Researcher: This site on a bacterial carbonic anhydrase mixes greasy side chains with exposed backbone and charged loops. A binder has to cover the hydrophobic surface without stranding polar groups away from water.

The target is: MILSCIDSRAPAEIILDTRIGDTFNARIAGNIANEDLIGSLEFACAAAGAKVILVMGHTACGAIKGAIDQVELGHLTGLLAKIKPAVDETQYSGDRSSKNDEFVDAVARTNVRRAIDAIRNGSSVLAPMEKDGKLKIVGAMYHLNGGAVEFLT

The starting minibinder is: AIRAIYAGVPRKDRRTLNRLLLLAILAGIGDPKKAAKFLKNGKNKKILIKAIKKLPNKKEKKKLLKVVKKTKITKKGVKQIAKAVSKFILSSQ

Predicted complex (target, then binder):
């Protein structure tokens, strides 16, 4: 099961060389884990037999930039508010603006880790499965330049 | 270190390497079937061989290359490769 961003440059099925039927996929701006995304993960893993959850962020993410800039736009405001803690939590001594891709990508890494924490804390179904070794949850960053998937710890 | 596994892999083949790394994680938790099917394709084997050549342990590298180059890759062989590759990609962070 893959949770990734909606960015057209980061289609998980192409990045991971998958065919029809190979993976469950969910896409949301900024690859956050809300209640319905967690429900979709529970379906894929507990009901349909998926054994890996991959939370995949990407470099130069527009949703991360929007959270840094505190963009307000309809329901996007609430979505970006779920990313804001990753902005605040990211330790960075340089330019903290959305124009600095190094800072943007540092926030994106924090946001992936926070999404994994949201899955673990928000699911009484998935957390025991991971503890019992029936499920593995991994984070990754897709690099738009070069096409590498960097697995996170 | 993670960048090292992609060194020498052309951009066109990195999609396949990304898939192989994900399948290694799945095989590492006891489900090697998808990895075994994927490695029946000779192109995919070649990309895996390039990745194994980047592993730091010379003895383990030689052992894994022998397994991958066999005509049939067994489920046990896939688990062995997956364990080594997963350990490398997850331990270098």
């Amino acid at each position: 099961m893959i949770l990734s961003c909606i960015d057209s440059r980061a289609p998980a099925e192409i990045i991971l060389d998958t065919r029809i039927g190979d993976t469950f996929n969910a896409r949301i701006a900024g690859n956050i884990a809300n209640e319905d995304l967690i429900g979709s993960l529970e379906f894929a893993c507990a009901a349909a037999g998926a054994k890996v959850i991959l939370v995949m962020g990407h470099t130069a993410c527009g949703a991360i930039k929007g959270a840094i800039d505190q963009v307000e736009l309809g329901h996007l405001t609430g979505l970006l508010a779920k990313i804001k803690p990753a902005v605040d939590e990211t330790q960075y001594s340089g330019d903290r603006s959305s124009k600095n891709d190094e800072f943007v990508d540092a926030v994106a890494r924090t946001n992936v880790r926070r999404a994994i924490d949201a899955i673990r804390n928000g699911s009484s179904v998935l957390a025991p499965m991971e503890k019992d070794g029936k499920l593995k949850i991994v984070g990754a960053m897709y690099h738009l330049n070069g096409g590498a998937v960097e697995f996170l710890t | 270190a993670i960048r090292a596994i992609y060194a020498g892999v052309p951009r066109k083949d990195r999609r396949t390497l990304n898939r192989l790394l994900l399948l290694a994680i799945l095989a590492g938790i006891g489900d090697p079937k998808k990895a075994a099917k994927f490695l029946k394709n000779g192109k995919n084997k070649k990309i895996l061989i390039k990745a194994i050549k980047k592993l730091p342990n010379k003895k383990e590298k030689k052992k894994l290359l022998k397994v991958v180059k066999k005509t049939k890759i067994t489920k046990k062989g896939v688990k062995q490769i997956a364990k080594a590759v997963s350990k490398f990609i997850l331990s270098s962070q």

Modeller: Every structure and outcome here is computed, and none comes from an assay.

Researcher: The first trial makes the binder replacements R11N, N18V, I25S and L26Y. What happens?

Modeller: Binder R11 touches target L144 and G146, and binder N18 hydrogen-bonds to the target backbone at I15, G147 and V149. Binder I25 and L26 meet target V52, with I25 also reaching target K136, V138 and F151. Predicted affinity is much lower. No reliable pose emerges, but lost hydrogen bonding and hydrophobic cover are plausible causes.

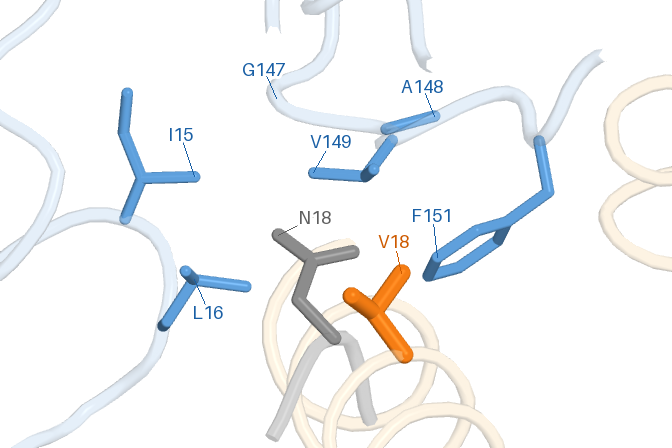
N18V overlaid on the earlier pose near target I15, G147 and V149, with the old side chain gray, the new orange and target residues blue. These views use one predicted model apiece and draw its polar contacts as dashes; the discussion ignores those that don't recur across predictions.

Researcher: What about R11I, R14W, R15E and R19D?

Modeller: Binder R11 and R14 contact target G146, binder R15 rests on target I14, and binder R19 forms a salt bridge with target D22. The variant scores far below the start. Its placement is uncertain, though acids replacing arginines may be repelled by target D17 and D22.

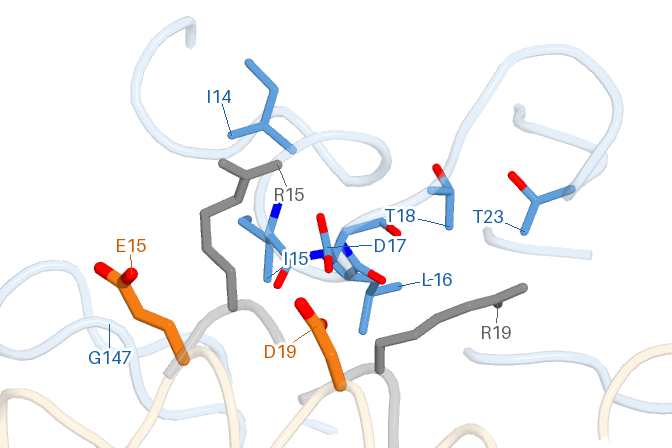
R19D and R15E overlaid on the earlier pose near target I14, L16 and D17.

Researcher: And N18K, I25T, K34L and I89L?

Modeller: Besides backbone-bonding N18 and hydrophobic I25, this changes K34, which grazes target D22, and I89, which lies against target F151. The modelled interaction gets much weaker. There is no dependable pose, but lysine probably cannot mimic an amide that both donates and accepts hydrogen bonds.

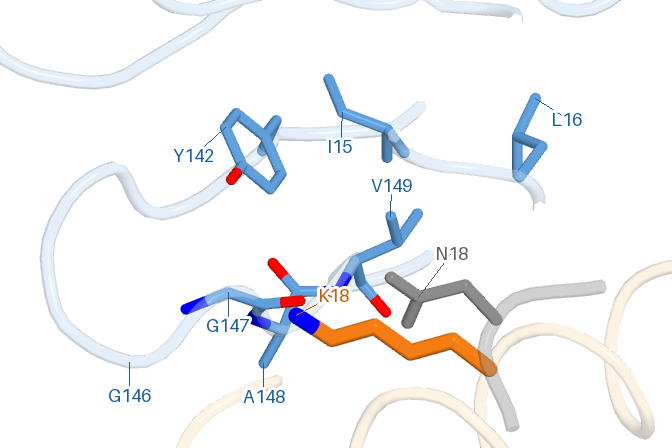
N18K overlaid on the earlier pose near target I15, G147 and V149.

Researcher: How do R3E, K37E, I89V and L90K fare?

Modeller: Binder R3 brushes target H143, and binder K37 has no lasting partner. I89 meets target F151, which binder L90 only skims. Predicted affinity is lower. The new contacts are unclear, although thinner hydrophobic cover around target F151 could contribute.

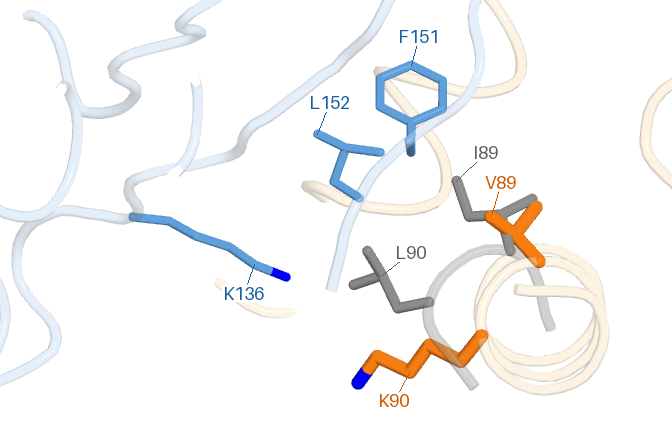
L90K and I89V beside target K136, F151 and L152.

Researcher: Suppose the replacements are R3I, R11L, K37F and Q93N.

Modeller: Binder R3 and K37 make little contact, while R11 and Q93 hydrogen-bond to the backbone of target L144 and F151, respectively. This is expected to be a much weaker binder. Leucine's side chain cannot hydrogen-bond and asparagine may fall short, but without a trustworthy pose that is conjecture.

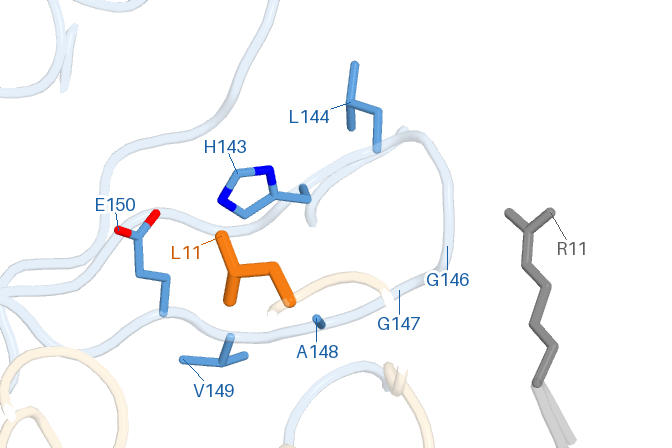
R11L overlaid on the earlier pose near target L144 and G146.

Researcher: What follows from R11E, R15W, N18D and I29F?

Modeller: Binder R11 and N18 bond to target backbone, R15 touches target I14, and binder I29 lies along target K51 and K136. The result scores far below the start, with no settled pose. Aspartate lacks asparagine's donor group and may bury a charge, though any of these replacements could contribute.

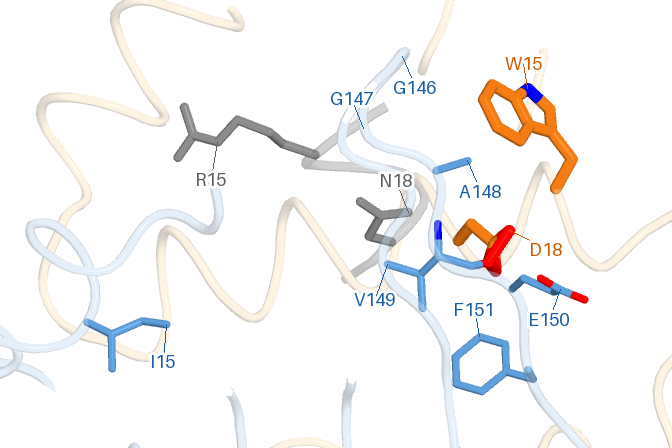
N18D and R15W with target I15, G147 and V149.

Researcher: And L22V alone?

Modeller: Binder L22, in the second helix, leans on target L16. The modelled interaction gets weaker. Its geometry is uncertain, but valine is shorter and less suited to a helix, so it may leave a gap.

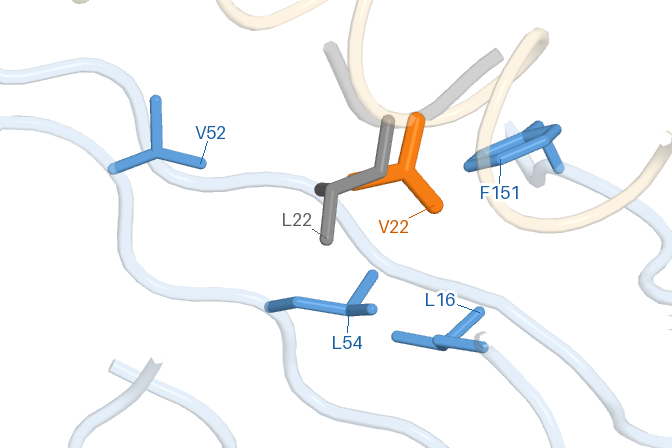
L22V near target L16, V52 and L54.

Researcher: What about I2N, R3M, L22F and I29M?

Modeller: Binder I2 touches target E150, and R3 grazes target H143. L22 meets target L16, and I29 meets target K51 and K136. Predicted affinity is higher, so this replaces the start as the working design. N2 loses steady contact while M3 takes over target E150. F22 reaches target L54, and M29 adds target L135, although binder I25 loses target V138. The larger ring and flexible methionines may fill the surface better, but their effects are not separated.

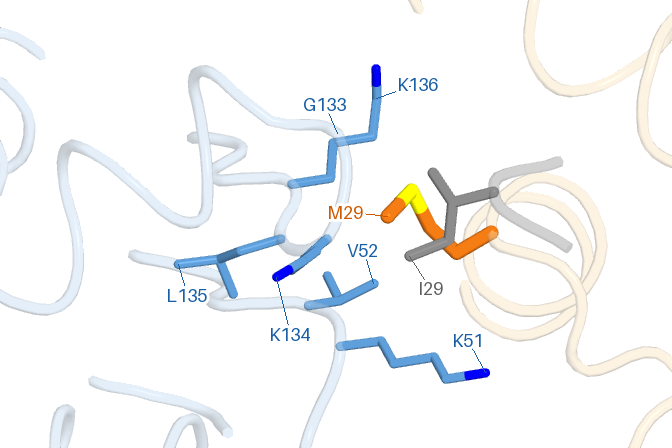
I29M beside target K51, L135 and K136.

Researcher: From there, what do Y6N, R11E, R19L and F22V do?

Modeller: Binder Y6 covers target A148 and bonds to the backbone of target V149. Binder R11, R19 and F22 engage target L144, D22 and L54, respectively. The variant scores far below the working design. It cannot be placed reliably, but losing aromatic bulk and a salt bridge together is probably costly.

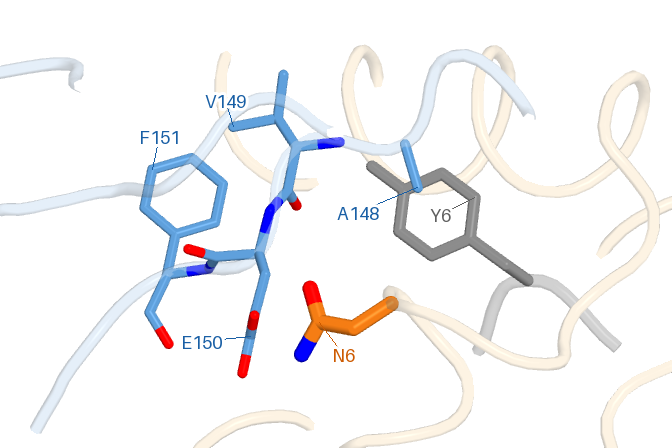
Y6N overlaid on the earlier pose near target A148 and V149.

Researcher: How does L21I compare?

Modeller: Binder L21, also in the second helix, sits against target F151. The variant is expected to be a weaker binder. I21 keeps that contact and binder M3 gains target H143, so the contacts do not explain it. Branching nearer the backbone may fit less well.

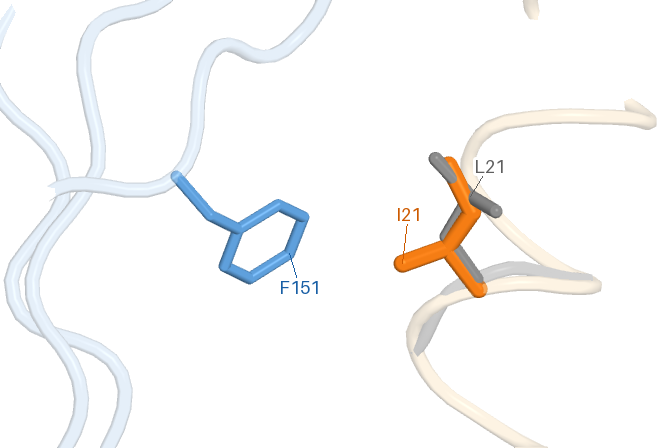
L21I beside target F151.

Researcher: And A1K, M3L, I89K and S91K?

Modeller: Binder A1 and M3 touch target E150, I89 covers target F151, and S91 skims target T153. Predicted affinity is much lower. No clear pose results, though putting a charge on a hydrophobic contact at position 89 is one possible cause.

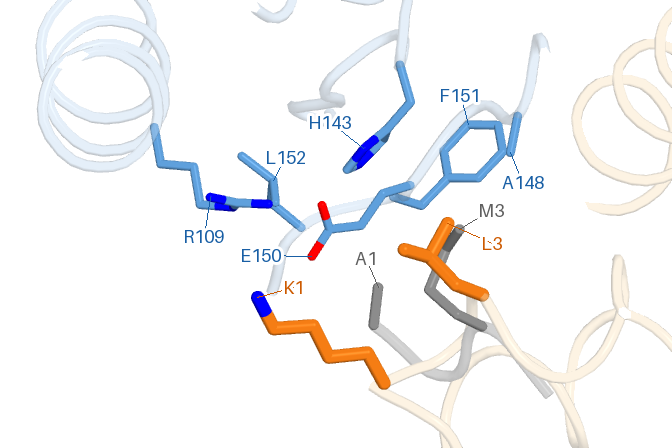
M3L and A1K near target H143, A148 and E150.

Researcher: What happens with Y6F, N18Q, L90F and S92T?

Modeller: Binder Y6 and N18 both bond to the backbone of target V149. L90 now rests on target F151, and S92 brushes target T153. The modelled interaction gets far weaker, leaving the pose unresolved. Phenylalanine lacks tyrosine's hydroxyl and glutamine carries its amide farther out, so backbone bonding may suffer.

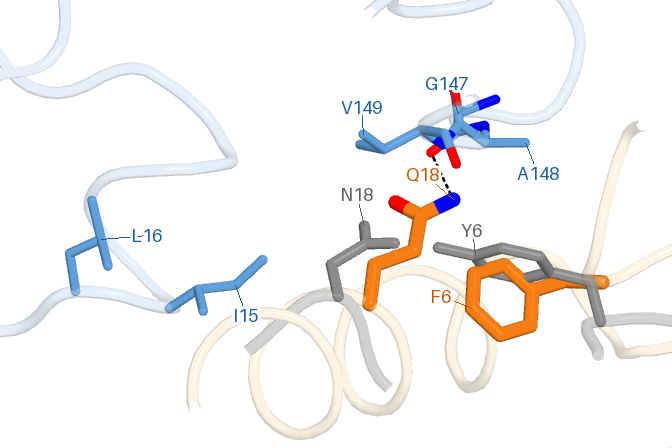
N18Q and Y6F near target I15, G147 and V149.

Researcher: What about L21N by itself?

Modeller: This again changes the leucine against target F151, and it scores far below the working design. N21 still touches the ring, but binder Y6 and R14 lose packing against target V149 and G147, respectively. Taken with L21I, this suggests that both leucine's shape and its greasiness matter.

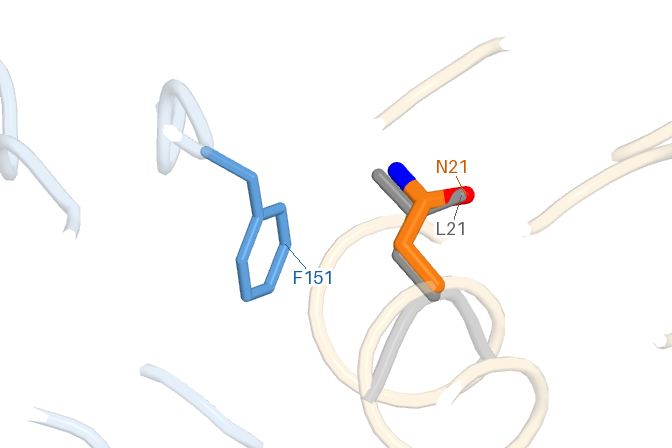
L21N beside target F151.

Researcher: How about A1N, K34L, F38D and K54Y?

Modeller: Binder A1 touches target E150, K34 bonds to the backbone of target D22, and F38 grazes target D17. Binder K54 has no steady partner. This is expected to be a stronger binder and becomes the working design. L34 lies against target D22, while binder N1, D38 and Y54 make no lasting contact. Binder M3, F22 and L90 gain target H143, T23 and K136, respectively, and R14 loses target G147. The interface may settle more snugly, though no single replacement can be credited.

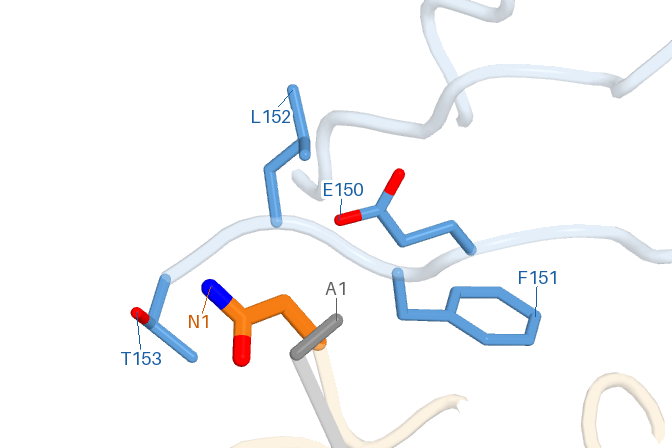
A1N with target E150, F151 and T153.

Researcher: And A82G?

Modeller: Binder A82, in the sixth helix, has no steady contact with the target. Predicted affinity is higher, and the replacement is kept. G82 has none either, while binder M29 loses target K51 and L90 loses target K136. The contacts leave this gain unexplained.

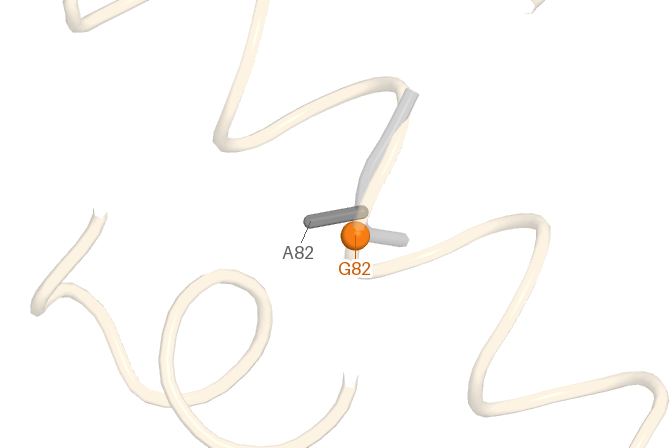
A82G, with no target residue close enough to draw.

Researcher: Which design is best overall?

Modeller: The one carrying A1N, I2N, R3M, L22F, I29M, K34L, F38D, K54Y and A82G. Its predicted affinity is far higher than the start's, and its interface is modelled with confidence.

Its sequence is: NNMAIYAGVPRKDRRTLNRLLFLAILAGMGDPKLAAKDLKNGKNKKILIKAIKYLPNKKEKKKLLKVVKKTKITKKGVKQIGKAVSKFILSSQ

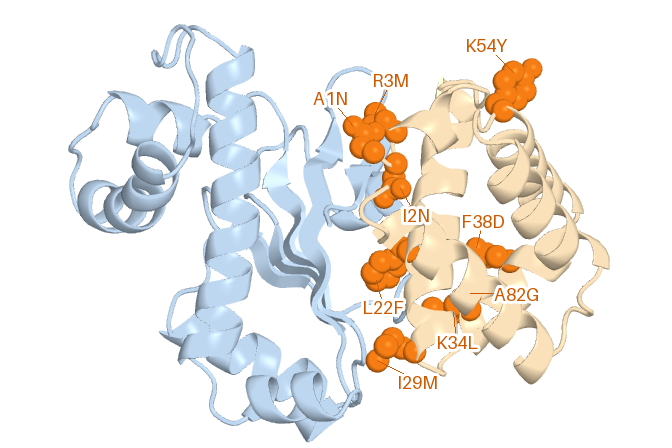
The final complex, with the target pale blue, the binder pale orange and side chains differing from the start as orange spheres.

Researcher: So what does this target want from a binder?

Modeller: The predictions favor a hydrophobic face on the second helix: leucine at 21 against target F151, a large residue such as phenylalanine at 22 against target L16 and L54, binder I25 and L26 over target V52, and methionine at 29 along target L135 and K136. Binder M3, I89 and L90 extend that cover.

They also favor keeping binder Y6, R14 and N18 to hydrogen-bond with the target backbone, and binder R19 to pair with target D22. They argue against isoleucine or asparagine at binder position 21 and valine at 22, the clearest warnings because those replacements come alone. More tentatively, since the evidence comes from combined replacements, they disfavor altering N18, stripping the second helix of its arginines, or putting polar side chains at 25 and 89.